The target is the HRDC domain of the chicken RecQ-like DNA helicase BLM.

Target sequence: EEMVKKCLGELTDTCKTLGKIFDVHYFNIFSTSTLKKIAETLSSDAEVLLQIDGVTEDKLEKYGAEIIKVMDKYSEWTTPE

Starting antibody Fv, numbered sequentially along each chain: VH: QVQLVQSGAEVKKPGASVKVSCKASGYTFTSHEMHWVRQAPGQGLEWMGYIDPSDGDTKYNEKFRGKATMTSDTSASTAYMELSSLRSDDTAVYYCARESEDIYGLAYWGQGTTVTVSS VL: DIVMTQSPSTLSASVGDRVTITCKASQDIENFLAWYQQKPGKAPKLLISDATKLASGVPSRFSGSGSGTEFTLTISSLQPDDFATYFCQQLYLRSMTFGQGTKLEIK

Backbone model:
Amino acid sequence: EEMVKKCLGELTDTCKTLGKIFDVHYFNIFSTSTLKKIAETLSSDAEVLLQIDGVTEDKLEKYGAEIIKVMDKYSEWTTPE
Amino acid sequence: QVQLVQSGAEVKKPGASVKVSCKASGYTFTSHEMHWVRQAPGQGLEWMGYIDPSDGDTKYNEKFRGKATMTSDTSASTAYMELSSLRSDDTAVYYCARESEDIYGLAYWGQGTTVTVSS
Amino acid sequence: DIVMTQSPSTLSASVGDRVTITCKASQDIENFLAWYQQKPGKAPKLLISDATKLASGVPSRFSGSGSGTEFTLTISSLQPDDFATYFCQQLYLRSMTFGQGTKLEIK
Repeated sequence: EEMVKKCLGELTDTCKTLGKIFDVHYFNIFSTSTLKKIAETLSSDAEVLLQIDGVTEDKLEKYGAEIIKVMDKYSEWTTPE
Repeated sequence: QVQLVQSGAEVKKPGASVKVSCKASGYTFTSHEMHWVRQAPGQGLEWMGYIDPSDGDTKYNEKFRGKATMTSDTSASTAYMELSSLRSDDTAVYYCARESEDIYGLAYWGQGTTVTVSS
Repeated sequence: DIVMTQSPSTLSASVGDRVTITCKASQDIENFLAWYQQKPGKAPKLLISDATKLASGVPSRFSGSGSGTEFTLTISSLQPDDFATYFCQQLYLRSMTFGQGTKLEIK
């Protein structure tokens, strides 16, 4: 739970950075509700992330590298399932 | 509950400046952007810009670059918008508004601050 | 900047009518559009976000539709409380813009 909150915070900061780069509001990268679902997976697997409502192939192509970098950090910290 | 309480009405002469405050309560002040919106008498809404209190980042509508300065004081949970070199056409109601958490939009609004610029 | 154009500018209607207000964007904004209601002397009230999502506490007679460049706000059965000015807003760019407004008046 605390790990998910830290992950969500980093994801939000990443989206804010991407928003400045692409000149779009950070909510347009991924919404807060979508980021919560991404953080809750604690997974960097693109096929897992694509199952989340709001995560599309187009968005993963544009922004996915930076999102996956965050998720890699947190997926390595979690215990095996 | 989220509340945004703005400073009181101001009457100013041309060339002066004014600083409008927006005190926030009911949430973690640094967790959300604070937007400023103006409405001239009988006119529509005009987005002026926002500040992110967490890092001080701002984005201005280019129309107001150099006219408006947005700042915040995190210890007081208060956002500020200063207008410089006032002109009569700066007469308007100025609102602060906070972004929504779960749905996209400006969900919480201050009561508005009327700034009147007259000679 | 993205220009948001509302139509009509003024709409006269009676209680019970179905009314529709249109908002057009000068470029594709996906679904990043909000609708607001404003009564004289009051701050705007968020009605709809993401083009179609009703904000908390908003009556179900309000609905939104559209994506891309064309969006509509519909009130299915107009009530006395609904006479107000309505604004759309694009939230796609960091530099946001409102439409010019639609005044809904009692006939």

All structures and binding outcomes here are computed predictions, not measurements.

## Round 1

Q: VH Glu99 hydrogen-bonds to target Tyr26, and VH Tyr104 to target His25. VL Phe32 rests on target Asn28, and VL Arg94 on target Lys20, Asp23 and Val24. Do VH E99D and Y104F with VL F32L and R94Y reduce affinity?

A: Yes, predicted affinity falls sharply, and no reliable complex emerges. The shorter acid and missing hydroxyl may cost hydrogen bonds, but no substitution is tested alone. The starting design remains the current lead.

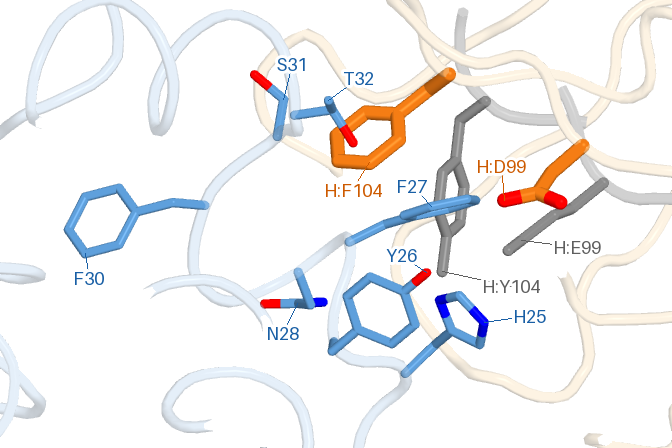
VH Y104F and E99D near target His25, Tyr26 and Phe27, with old side chains gray, new ones orange and target residues blue. In every panel, a dashed line is a polar contact in that particular model; the description keeps to bonds found in a majority of the models.

## Round 2

Q: VH Glu33 hydrogen-bonds to target His25, while VH Ser54, VH Asp102 and VL Leu91 only graze the target. Is binding gained or reduced with VH E33S, S54W and D102L plus VL L91N?

A: Greatly reduced, in the prediction, with no dependable binding position. Serine may be too short to reach target His25, though any of the four could be responsible.

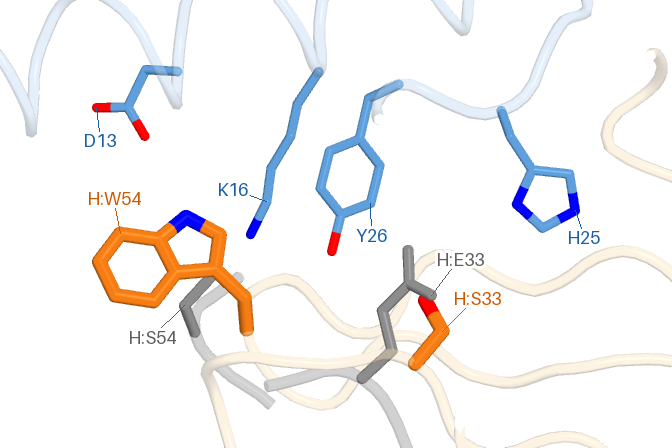
VH E33S and S54W near target Lys16, His25 and Tyr26.

## Round 3

Q: VH Glu33 contacts target His25, and VH Asp57 forms a salt bridge with target Lys20. Do VH E33Y and D57Y leave affinity intact?

A: Predicted affinity actually increases, making this the current lead. VH Tyr33 lies against target Lys16, His25 and Tyr26, and VH Tyr57 against target Lys20. Rings can cover both aromatic neighbors and the carbon stems of lysines, which may outweigh the lost salt bridges, including one from VH Asp52 to target Lys16.

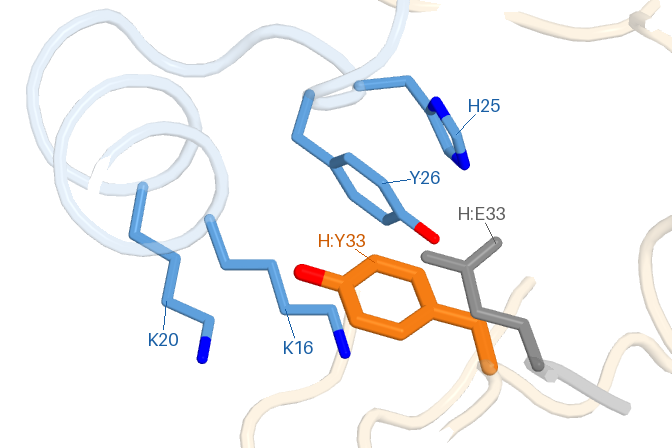
VH E33Y near target Lys16, His25 and Tyr26.

## Round 4

Q: VH Tyr33 covers target Lys16, His25 and Tyr26, and VH Tyr57 covers target Lys20. Do VH Y33Q and Y57W reduce affinity?

A: Yes, modelled affinity decreases, so neither is kept. VH Trp57 still meets target Lys20, but VH Gln33 reaches only target Tyr26. VH Tyr50 and Glu99 also lose target His25, suggesting that poorer enclosure of this histidine is the cost.

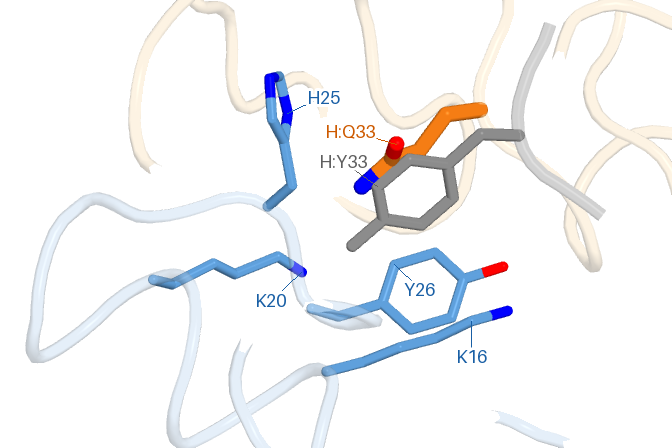
VH Y33Q near target Lys16, His25 and Tyr26.

## Round 5

Q: VH Tyr104 leans on target Phe27. VL Leu93 touches target Val24 and hydrogen-bonds through its backbone to target His25 and Asn28. Is binding gained or reduced with VH Y104F and VL L93I?

A: Predicted binding is greatly reduced, and the antibody cannot be placed reliably. Both changes look mild, but the hydroxyl may matter, or isoleucine's branch near the backbone may distort its loop.

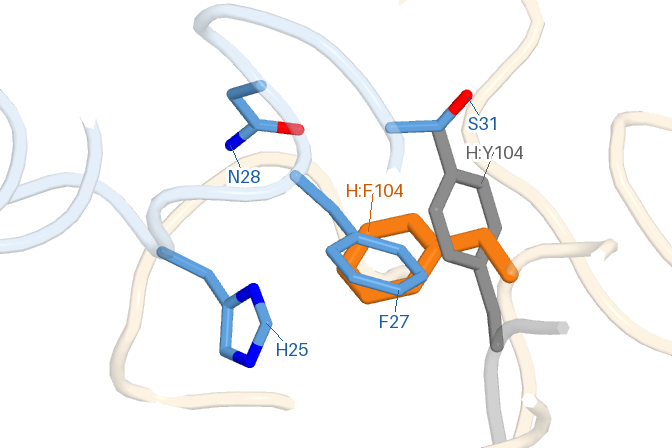
VH Y104F near target His25, Phe27 and Asn28.

## Round 6

Q: VH Tyr33 sits against target Lys16, His25 and Tyr26, and VH Lys59 pairs with target Asp23. Do VH Y33V and K59Y leave affinity intact?

A: No, computed affinity drops steeply, with no convincing complex. Removing a broad ring and a salt bridge together is the likely cause.

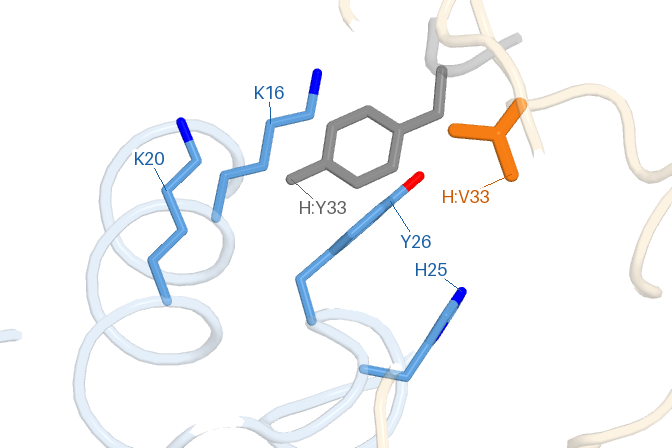
VH Y33V near target Lys16, His25 and Tyr26.

## Round 7

Q: VH Tyr104 contacts target Phe27, and VL Phe32 contacts target Asn28. Do VH Y104W and VL F32L reduce affinity?

A: No, predicted affinity rises slightly, and both join the current lead. VH Trp104 spans target His25 and Phe27, as VL Leu91 now does, while VL Leu32 only brushes the target. The larger ring may slightly more than repay that loss.

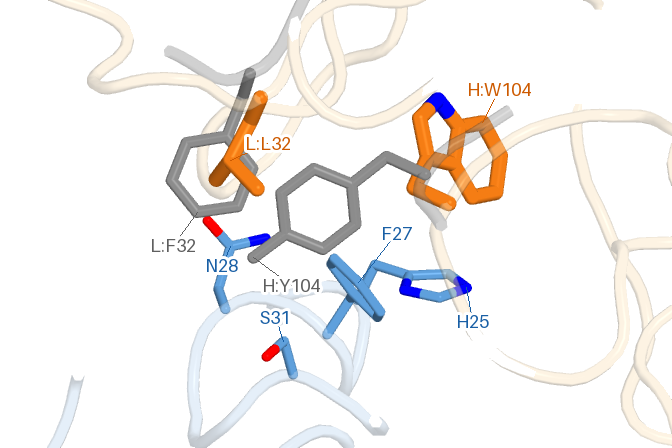
VH Y104W and VL F32L near target His25, Phe27 and Asn28.

## Round 8

Q: VH Asp102 forms a salt bridge with target Lys36. VL Arg94 forms one with target Asp23 and hydrogen-bonds to the nearby target backbone. Is binding gained or reduced with VH D102W and VL R94Y?

A: Reduced, as modelled, so the current lead stands. VH Trp102 reaches target Leu8, and VL Tyr94 makes only glancing contact. This seems too little to replace the charge pairs.

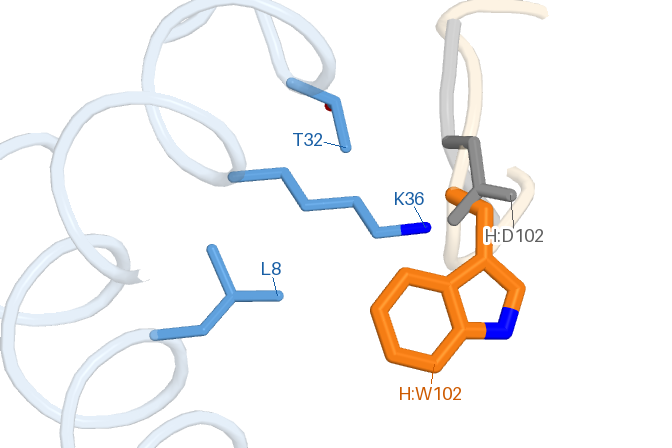
VH D102W near target Leu8, Thr32 and Lys36.

## Round 9

Q: VH Glu101 and Ile103 skim target Thr32 and Phe27, respectively, while VL Leu93 and Arg94 grip the stretch around target Val24. Do VH E101F and I103Y with VL L93G and R94Y leave affinity intact?

A: Expected affinity actually increases, and all four carry forward. VH Phe101 lies on target Thr32 and adds a backbone hydrogen bond, while VH Tyr103 meets target Ser33. VL Gly93 has no lasting contact, and VL Tyr94 rests on target Asp23. The new hold on the target helix plausibly outweighs what VL gives up.

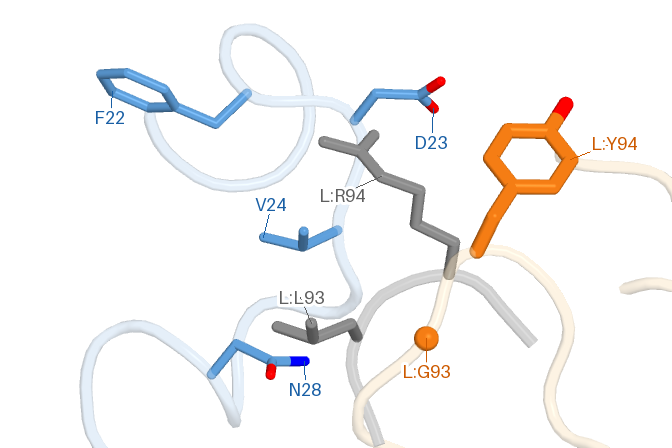
VL R94Y and L93G near target Asp23, Val24 and Asn28.

## Round 10

Q: VH Asp102 pairs with target Lys36, and VL Leu91 touches target His25 and Phe27. Do VH D102W and VL L91G reduce affinity?

A: No, computed affinity edges up, and both enter the current lead. VH Trp102 lies along target Thr32, Ser33 and Lys36, bonding backbone to backbone with Ser33. VL Gly91 retains a backbone hydrogen bond to target Asn28. The tryptophan sits differently than in round 8, perhaps guided by its new aromatic neighbors.

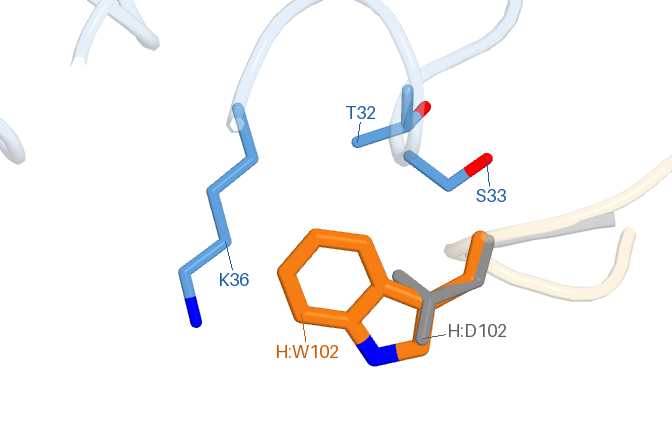
VH D102W near target Thr32, Ser33 and Lys36.

## Round 11

Q: VL Glu30 forms a salt bridge with target Lys59, and VL Met96 touches target His25. Is binding gained or reduced with VL E30G and M96S?

A: Neither; predicted binding is about the same, and the current lead stays. Neither new residue holds a contact, so the old ones appear dispensable. Salt bridges exposed to water often contribute little.

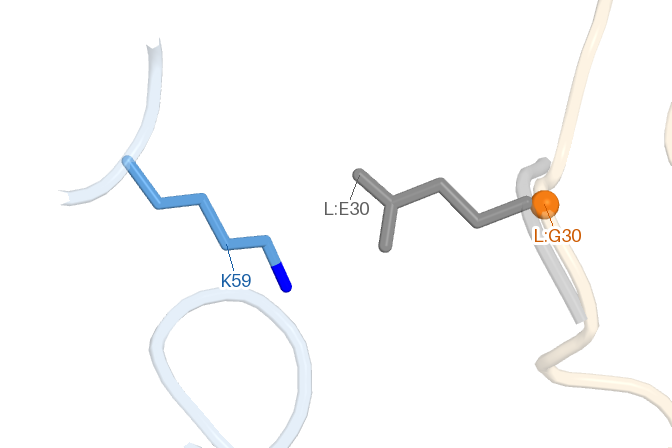
VL E30G near target Lys59.

## Round 12

Q: VH Trp102 covers target Thr32, Ser33 and Lys36, and VH Trp104 meets target His25. Do VH W102D and W104F leave affinity intact?

A: No, modelled affinity drops. VH Asp102 regains its salt bridge to target Lys36, VH Phe104 touches target Phe27 instead of His25, and VH Lys59 loses its salt bridge to target Asp23. The smaller side chains probably bury less surface.

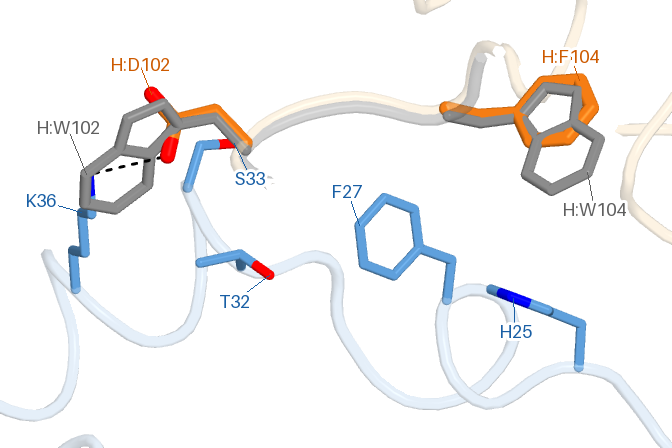
VH W102D and W104F near target His25, Phe27, Ser33 and Lys36.

## Round 13

Q: VH Tyr33 lies against target Lys16, His25 and Tyr26, and VH Glu99 hydrogen-bonds to the latter two. Do VH Y33E and E99D reduce affinity?

A: No, predicted affinity is roughly steady, and the current lead is retained. VH Asp99 loses steady contact, but VH Glu33 hydrogen-bonds to target His25 and VH Asp52 switches from target Lys20 to Lys16. This alternative polar network may compensate.

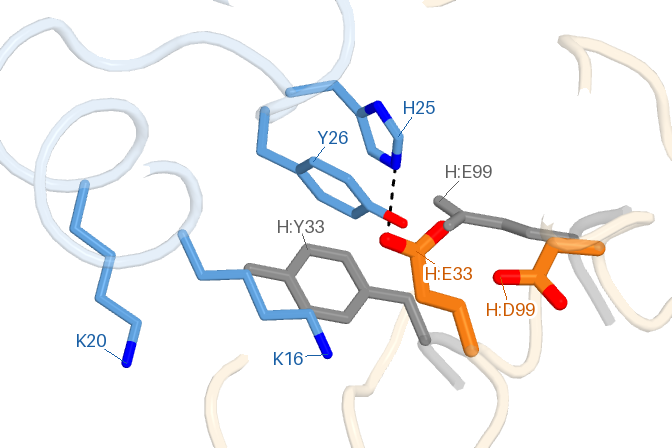
VH Y33E and E99D near target Lys16, His25 and Tyr26.

## Round 14

Q: VH Tyr33, Glu99 and Trp104 surround target His25, while VH Phe101 rests on target Thr32. Is binding gained or reduced with VH Y33D, E99N, F101N and W104S?

A: Sharply reduced, by prediction, leaving no trustworthy complex. Small polar side chains probably cannot fill the space the rings leave.

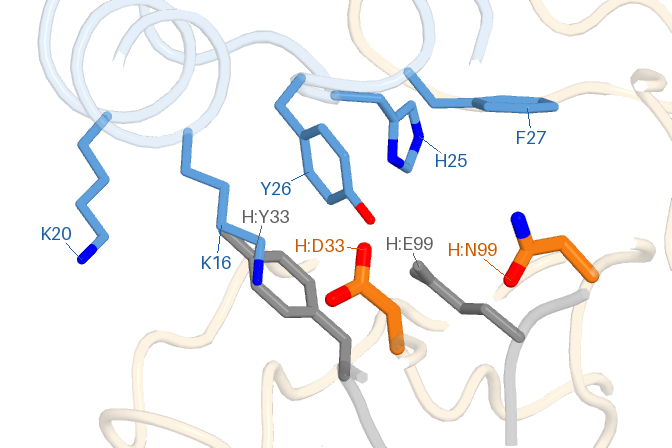
VH Y33D and E99N near target His25, Tyr26 and Phe27.

## Round 15

Q: VH Tyr50 and Glu99 contact target His25, VH Lys59 pairs with target Asp23, and the VL Gly91 backbone bonds to target Asn28. Do VH Y50Q, K59Y and E99T with VL G91T leave affinity intact?

A: No, computed affinity falls far, and no binding position is convincing. Disturbing target His25 and Asp23 contacts together is a plausible cause, though the effects cannot be separated.

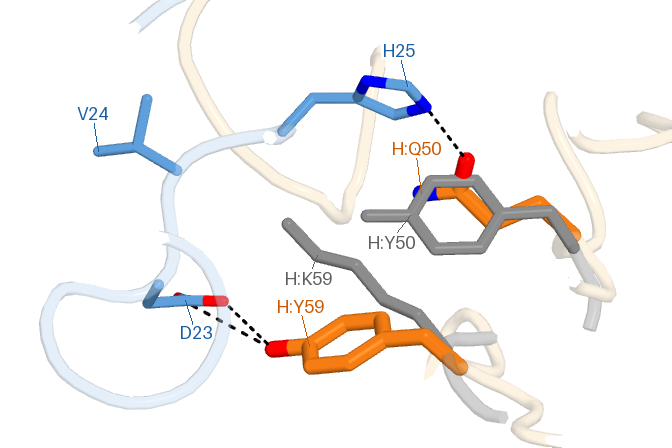
VH K59Y and Y50Q near target Asp23, Val24 and His25.

## What the predictions favor

The best design comes from round 10 and is predicted to bind far better than the start. It carries VH E33Y, D57Y, E101F, D102W, I103Y and Y104W, with VL F32L, L91G, L93G and R94Y.

Its sequence: VH: QVQLVQSGAEVKKPGASVKVSCKASGYTFTSHYMHWVRQAPGQGLEWMGYIDPSDGYTKYNEKFRGKATMTSDTSASTAYMELSSLRSDDTAVYYCARESFWYWGLAYWGQGTTVTVSS VL: DIVMTQSPSTLSASVGDRVTITCKASQDIENLLAWYQQKPGKAPKLLISDATKLASGVPSRFSGSGSGTEFTLTISSLQPDDFATYFCQQGYGYSMTFGQGTKLEIK

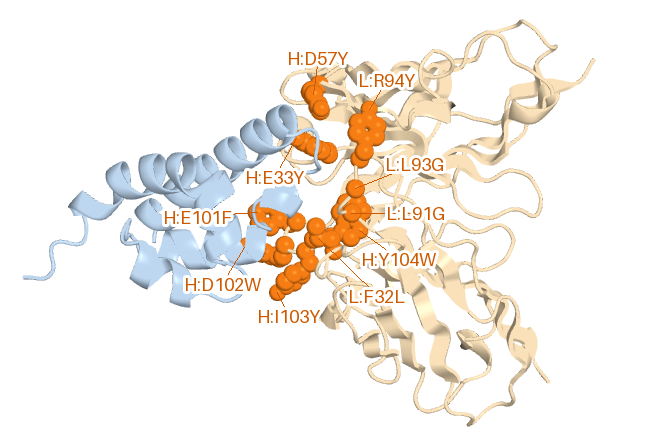
The whole final complex, with the target pale blue, the binder pale orange and side chains that differ from the start as orange spheres.

The predictions favor enclosing target His25 with VH Tyr33, Tyr50 and Trp104, plus a hydrogen-bonding acid. VH Glu99 supplies that acid, although VH Glu33 paired with Asp99 does about as well. They also favor aromatic residues at VH 101 to 103 against target Thr32, Ser33 and Lys36. Around these, VH Asp52, Asp55 and Tyr57 meet target Lys20, VH Lys59 pairs with target Asp23, and the backbone of VL 91 and 92 bonds to target Asn28.

Changes to avoid are short side chains at VH 33, phenylalanine or serine at VH 104, and tyrosine at VH 59, though each is seen only alongside other substitutions. Context matters: VH D102W and VL R94Y lower predicted affinity as a pair, yet both belong to the best design once their neighbors change.